# Substitutions in a nanobody designed against YbeY

The target is the bacterial endoribonuclease YbeY: MDVKEVENWTIKCLGELGYEDTEMSVLLVSDEHIRDLNRRYLSRDRPTNVISFSQQEGMGPAGNHLGDVVISIDTAKTEAMEAGMDMRSRLVELLVHGICHLAGYEHEGVDDVQAKEMARVEKMLIQKIKGY

The starting nanobody, numbered sequentially rather than by an antibody scheme: QVQLQESGGGSVQAGGSLRLSCVASGSIFSDYVFDWYRQAPGKQRELVAGITPGGSTYYGDFVKGRFTISRDNAKNTVYLQMDSLKPEDTAVYYCAATIEESGNHPSRYWGHGTQVTVSS

Backbone model:
Amino acid sequence: MDVKEVENWTIKCLGELGYEDTEMSVLLVSDEHIRDLNRRYLSRDRPTNVISFSQQEGMGPAGNHLGDVVISIDTAKTEAMEAGMDMRSRLVELLVHGICHLAGYEHEGVDDVQAKEMARVEKMLIQKIKGY
Amino acid sequence: QVQLQESGGGSVQAGGSLRLSCVASGSIFSDYVFDWYRQAPGKQRELVAGITPGGSTYYGDFVKGRFTISRDNAKNTVYLQMDSLKPEDTAVYYCAATIEESGNHPSRYWGHGTQVTVSS
């Protein structure tokens, strides 16, 4: 997996969403590591595919920092196999999903219009990354 | 939402000790996971220590038993006791508070940071 490629995808997503001059972090971790995060911060002692830590008010370390997206490589690989898709495509999906949450989009606990808007934005960002 | 104020930073010689404090105001203190992070110039921020609402603690590998995190819910304060300080510990130290609001995207709040400088 090429870290530069993930960085380029992230920059492209931020640009499309209007977050010029905004930073964020992407962490690619094991199931064991993300399980620890899930247990610590979400009270769930199990792996998950992605966690998005939204940076709320305060100055923080970076000032113009949207937050962190943490992706399990192990879970992403399993999900790619189960879906019959390549690993790279699954990582793009999870990254886009995480970035959309940092940007304030939701698909659970919201009405159908808001959920469809998130799905539309996710699809657009995936298409932009893949060059469609 | 919560506001965080760090204090206790300063200059100390290698081998010395400092105690950082983070006072939280606003939301219910007892529900948050608190972390200390640090960031040296030109470096990425890194986790130093954390403590859950239930009192479980965790530390960055570089800490190696030198630092102790604690919380006092009655005073809405989190502490970082730093012993056996090394020049490599020089950084701005930030308090962070994290709470689950929905799904897999918890909210995190940051303080303004306090400078720790360790001279050889």

All structures and trial outcomes here are computational predictions, not experimental measurements.

## D35E/T98N/S102G

The first trial, D35E/T98N/S102G, ranks far lower than the starting design. Originally, binder D35 hydrogen-bonds to target Y41, binder T98 rests against target Y41 and F53, and binder S102 only grazes the target. The variant cannot be placed reliably. A longer acid and a more polar residue may suit this aromatic patch poorly.

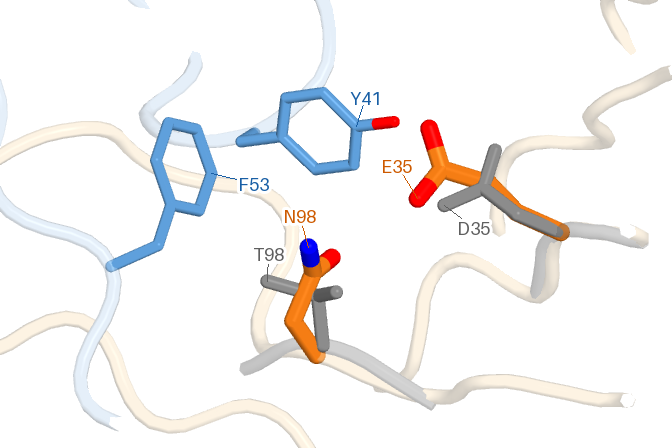
D35E and T98N overlaid on the earlier pose near target Y41 and F53, with old side chains gray, new ones orange and target residues blue. Only one of the repeated predictions is pictured each time, with dashes for its possible hydrogen bonds; the text goes by what most predictions agree on, which may be fewer bonds.

## V33L/T98G/R108G

The calculation strongly disfavors V33L/T98G/R108G, and its binding geometry is uncertain. Binder V33 normally touches target Y41, while binder R108 lies against target F53, pairs its backbone with target S54 and Q56, and forms a salt bridge with target D68. The glycines remove side chains that cover the aromatic patch and probably loosen CDR3.

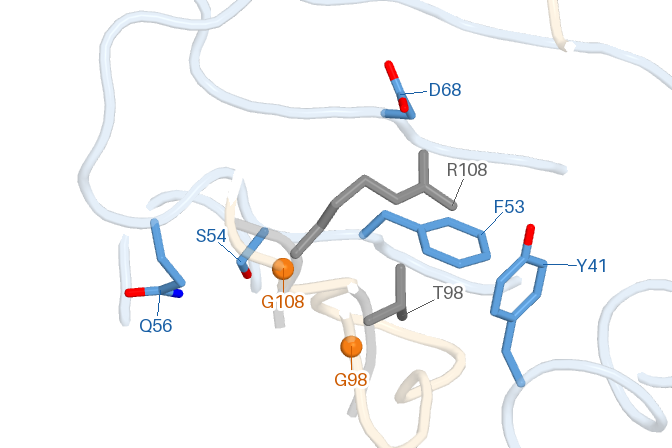
R108G and T98G overlaid on the earlier pose, with target Y41, F53, S54, Q56 and D68.

## Y58K/E100P/H105G

Y58K/E100P/H105G ranks much lower, with no dependable model of the complex. It replaces binder Y58, which contacts target R40 and Y41; binder E100, which touches target L42 and pairs with target R44; and binder H105, which hydrogen-bonds to target H101 and E106. Any of these losses could contribute.

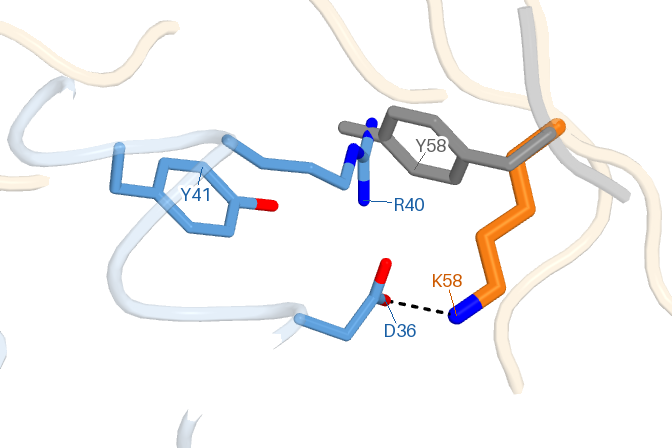
Y58K with target D36, R40 and Y41.

## D35W/R108H/Y109R

D35W/R108H/Y109R is also heavily disfavored, and its position on the target is unresolved. Tryptophan is far bulkier than the aspartate beside target Y41, histidine lacks arginine's reach toward target D68, and Y109R removes a ring that lies against target Q56.

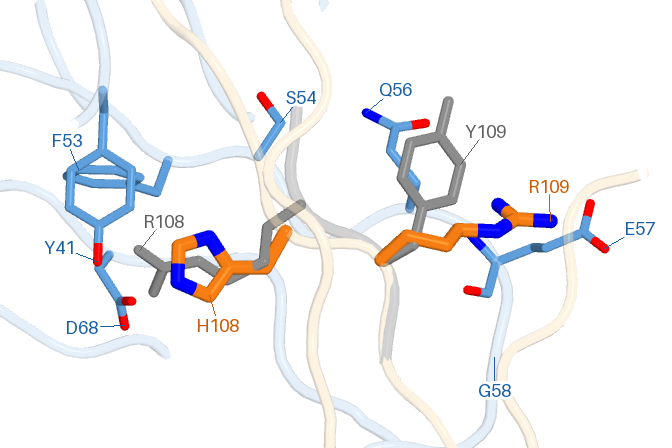
R108H and Y109R overlaid on the earlier pose, near target F53, Q56 and D68.

## D35E/S102R/S107T

D35E/S102R/S107T ranks far below the best design so far, still the starting sequence. Binder E35 keeps the hydrogen bond to target Y41, binder T107 still touches target Q56, and binder R102 reaches the backbone of target G109. Elsewhere, binder Y58 and G103 lose hydrogen bonds to target Y41 and R44, respectively, and binder T98 leaves target F53. These indirect losses may outweigh the new bond.

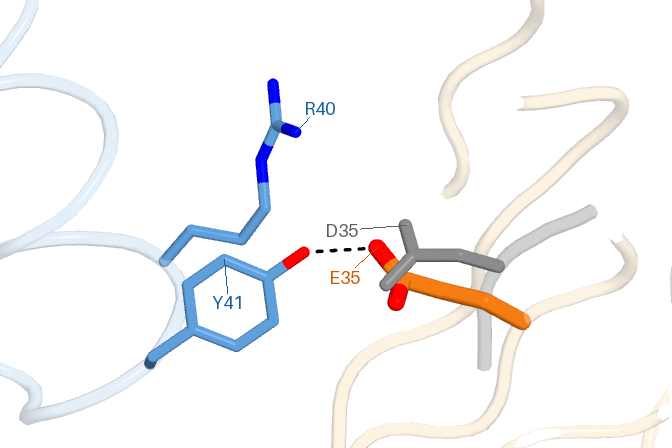
D35E with target R40 and Y41.

## G55S/I99K/E100K

G55S/I99K/E100K ranks lower. Binder positions 55 and 99 have no stable contact before or after. At position 100, lysine touches target Y41, where glutamate touched target L42 and formed a salt bridge with target R44. The charge reversal is the visible difference, though this trial does not isolate it.

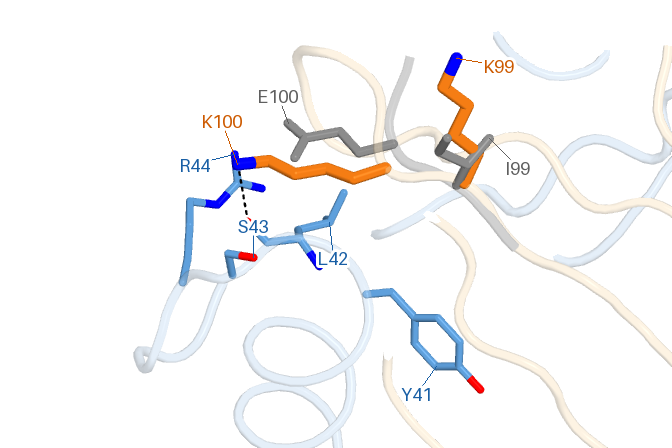
E100K and I99K with target Y41, L42, S43 and R44.

## T52N/S102A/G103A

The calculation disfavors T52N/S102A/G103A by a wide margin. Binder positions 52 and 102 lose faint contacts with target R40 and E106. Binder G103 had a backbone hydrogen bond to target R44, whereas alanine merely brushes target E108. Neighboring binder N104 also loses its bonds to target T48 and V50, suggesting that this turn needs glycine's conformational freedom.

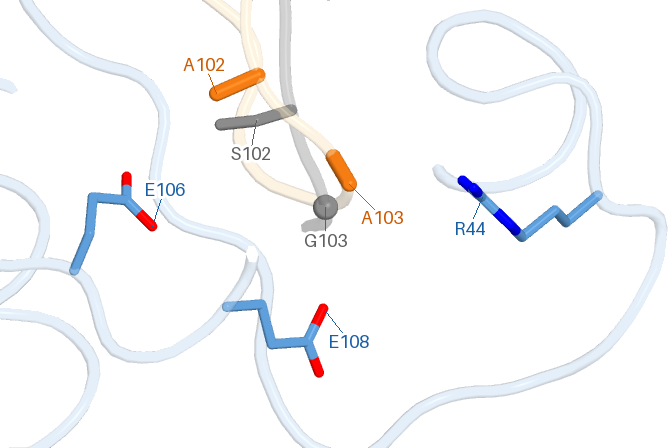
G103A and S102A with target R44, E106 and E108.

## Y58D/E100W/R108I

With Y58D/E100W/R108I, the design ranks much lower and has no trustworthy placement. Aspartate cannot supply tyrosine's broad surface against target R40, and neither tryptophan nor isoleucine can form the original salt bridges to target R44 and D68.

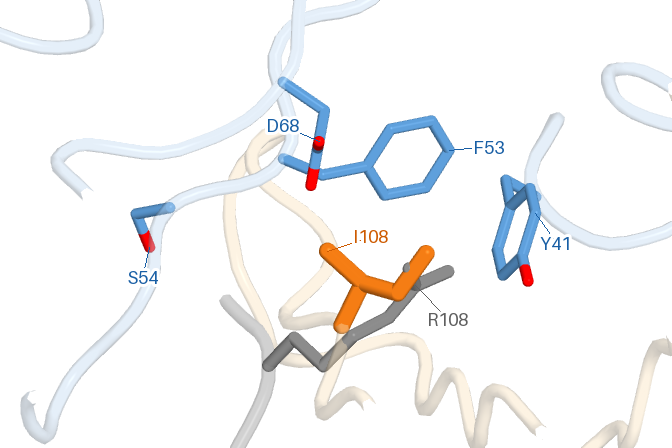
R108I with target Y41, F53, S54 and D68.

## V33Y/H105T/S107L

V33Y/H105T/S107L is strongly disfavored, leaving the arrangement of the complex in doubt. Larger side chains replace small ones beside target Y41 and Q56 and may crowd them. Threonine is probably too short to reproduce histidine's hydrogen bonds to target H101 and E106.

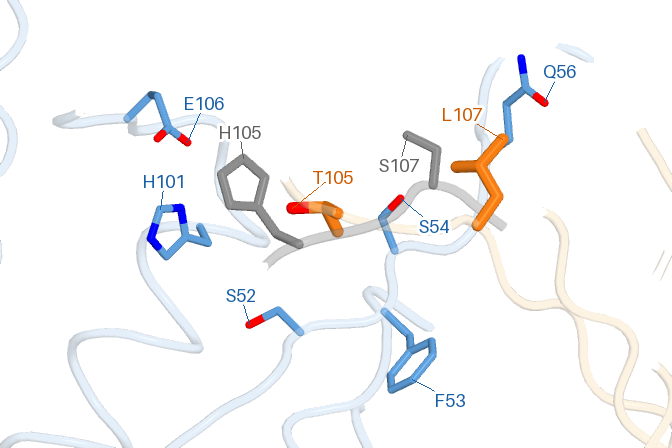
H105T and S107L near target S52, Q56, H101 and E106.

## D35E/S102A/N104F

D35E/S102A/N104F ranks far lower and yields no reliable complex. Binder N104 ordinarily hydrogen-bonds to target R44, T48 and the V50 backbone, while its own backbone pairs with target S52. Phenylalanine brings bulk without a polar group to this site, although the accompanying substitutions also appear in other low-ranking variants.

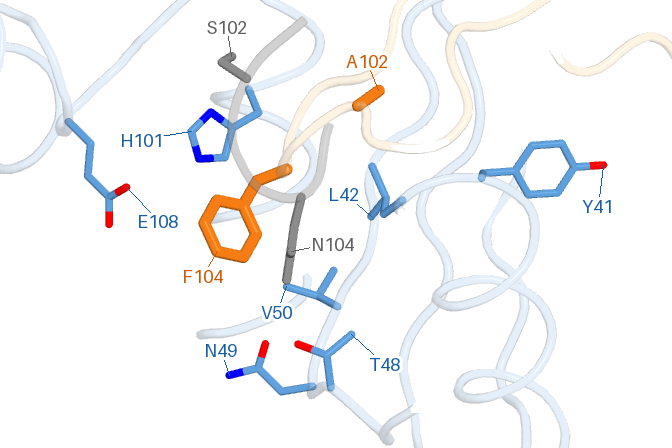
N104F and S102A overlaid on the earlier pose, near target T48, V50 and E108.

## V33F/E100L/H105L

The calculation weighs heavily against V33F/E100L/H105L and cannot settle on a binding mode. Phenylalanine adds bulk beside target Y41, and the leucines remove polar partners for target R44, H101 and E106. Hydrophobic surface seems a poor replacement for these interactions.

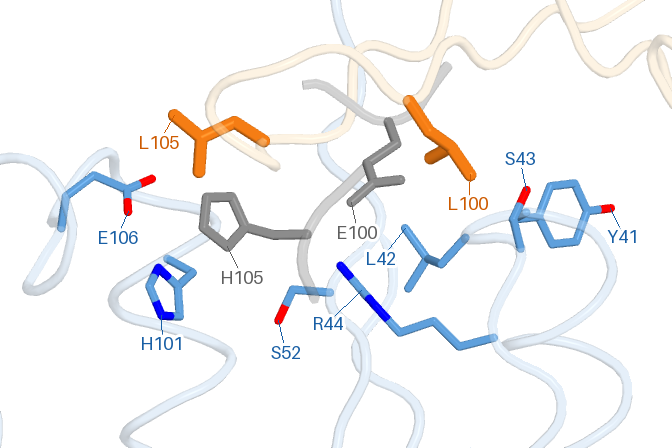
H105L and E100L overlaid on the earlier pose, near target L42, R44, H101 and E106.

## S102N/R108H/Y109T

S102N/R108H/Y109T also ranks much lower, with an uncertain orientation. Binder S102 makes little contact, so the likelier explanation is the shortening of side chains that lie against target F53 and Q56.

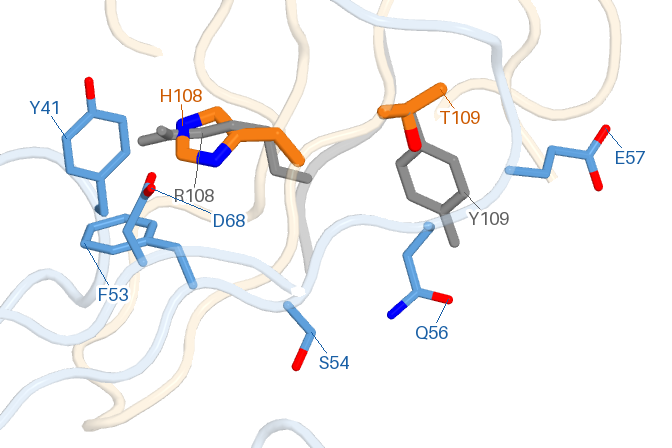
R108H and Y109T overlaid on the earlier pose, near target F53, Q56 and D68.

## D35M/Y58Q/R108D

D35M/Y58Q/R108D is sharply disfavored, and its modelled placement is unreliable. It replaces the binder's hydrogen-bonding partners for target Y41 and puts an acid where arginine faced target D68, which could create repulsion. The starting sequence remains the best design so far.

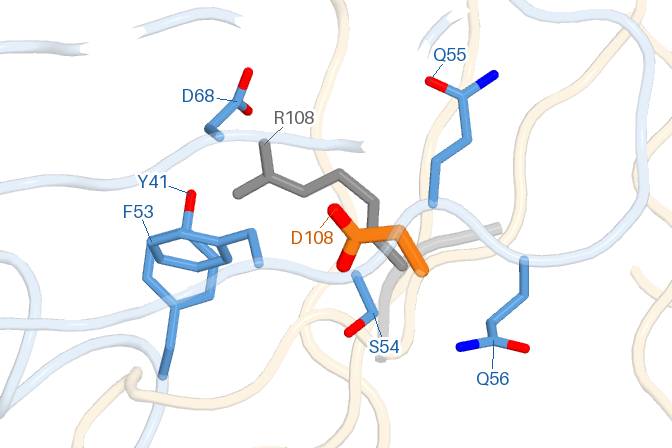
R108D overlaid on the earlier pose, near target F53, S54, Q56 and D68.

## I99K/E100K/P106A

I99K/E100K/P106A ranks far higher and becomes the best design so far. Binder K99 makes no lasting contact, and binder K100 touches target L42 without the former salt bridge. Binder P106 lay against target L42, I51 and F53. Alanine keeps the F53 contact and the backbone bond to target S54, and adds a backbone bond to target S52. Binder S102 and G103 now engage target E108, and binder N104 settles against target V50, while binder Y94 leaves target G60.

Unlike proline, alanine has a backbone NH, which plausibly lets CDR3 pair more fully with the target strand. The same lysines ranked lower alongside G55S, which points toward P106A, although it is never tried alone.

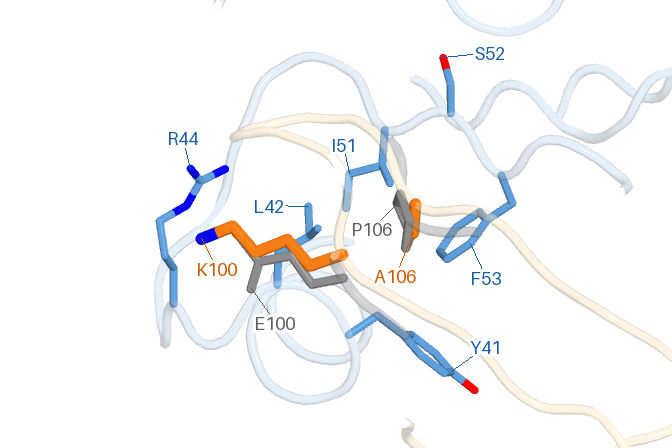
P106A and E100K near target L42, R44, I51, S52 and F53.

## I28T/P53I/E101R

Added to that design, I28T/P53I/E101R is favored by the calculation and is carried forward. Binder positions 28 and 53 lack stable target contacts before and after, and binder R101 only skims target E106, as the glutamate did. A positive charge may suit that acidic neighbor, but binder K100 also comes close to the like charge of target R44. The contacts do not clearly explain the gain.

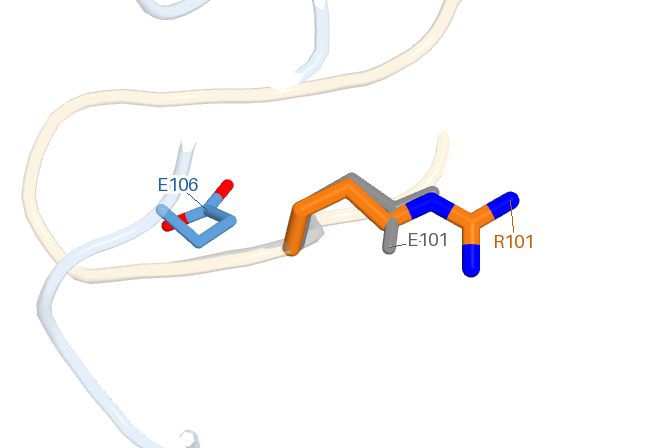
E101R with target E106.

## T52A/Y58R/K100E

T52A/Y58R/K100E ranks lower than the best design so far and is not retained. Binder E100 restores the salt bridge to target R44, and binder W110 gains a hydrogen bond to target Q55 while leaving target P61. However, alanine at binder position 52 largely gives up threonine's contact with target R40. Binder R58 keeps tyrosine's contacts but brings a positive charge beside that same arginine. The changes around target R40 may outweigh the restored ion pair.

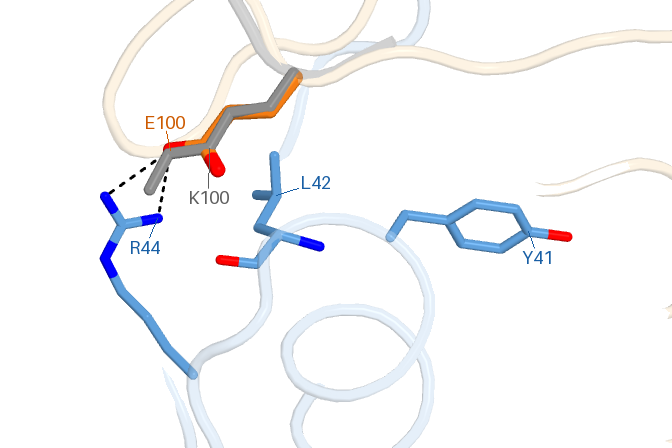
K100E with target Y41, L42 and R44.

## What the predictions favor against YbeY

The best design overall carries I28T/P53I/I99K/E100K/E101R/P106A, ranks far higher than the start and has a confidently predicted interface: QVQLQESGGGSVQAGGSLRLSCVASGSTFSDYVFDWYRQAPGKQRELVAGITIGGSTYYGDFVKGRFTISRDNAKNTVYLQMDSLKPEDTAVYYCAATKKRSGNHASRYWGHGTQVTVSS

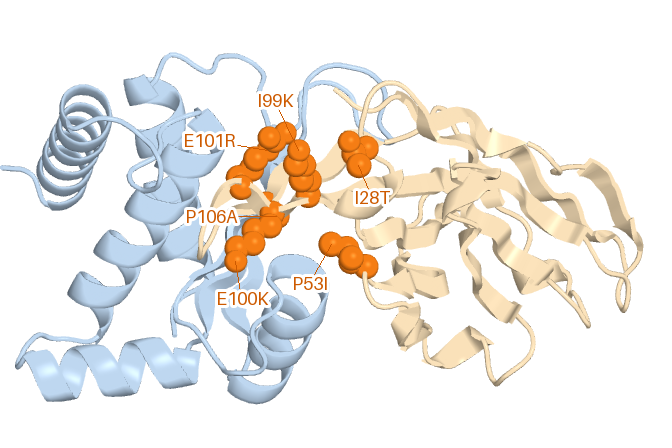
The final complex, with the target pale blue, the binder pale orange and side chains that differ from the start as orange spheres.

The predictions favor a CDR3 that pairs its backbone with target S52, S54 and Q56. Alanine at binder position 106 serves this pairing, preceded by a flexible G103, a small polar N104 near target T48 and V50, and H105 hydrogen-bonding to target S54 and E106. Binder R108 and Y109 supply long or aromatic side chains against target F53 and Q56, and framework W110 covers target Q55, G60 and P61.

Around target Y41, the favored designs keep compact binder V33 and T98 and hydrogen-bonding D35 and Y58, with binder T52 against target R40. Salt bridges appear less essential, since the final model lacks the original ones to target R44 and D68.

The calculations argue against extra bulk beside target Y41, positive charge facing target R40, hydrophobic replacements at binder positions 103 to 105, and shortening binder R108. Because every trial combines substitutions, each preference at a single position remains an inference.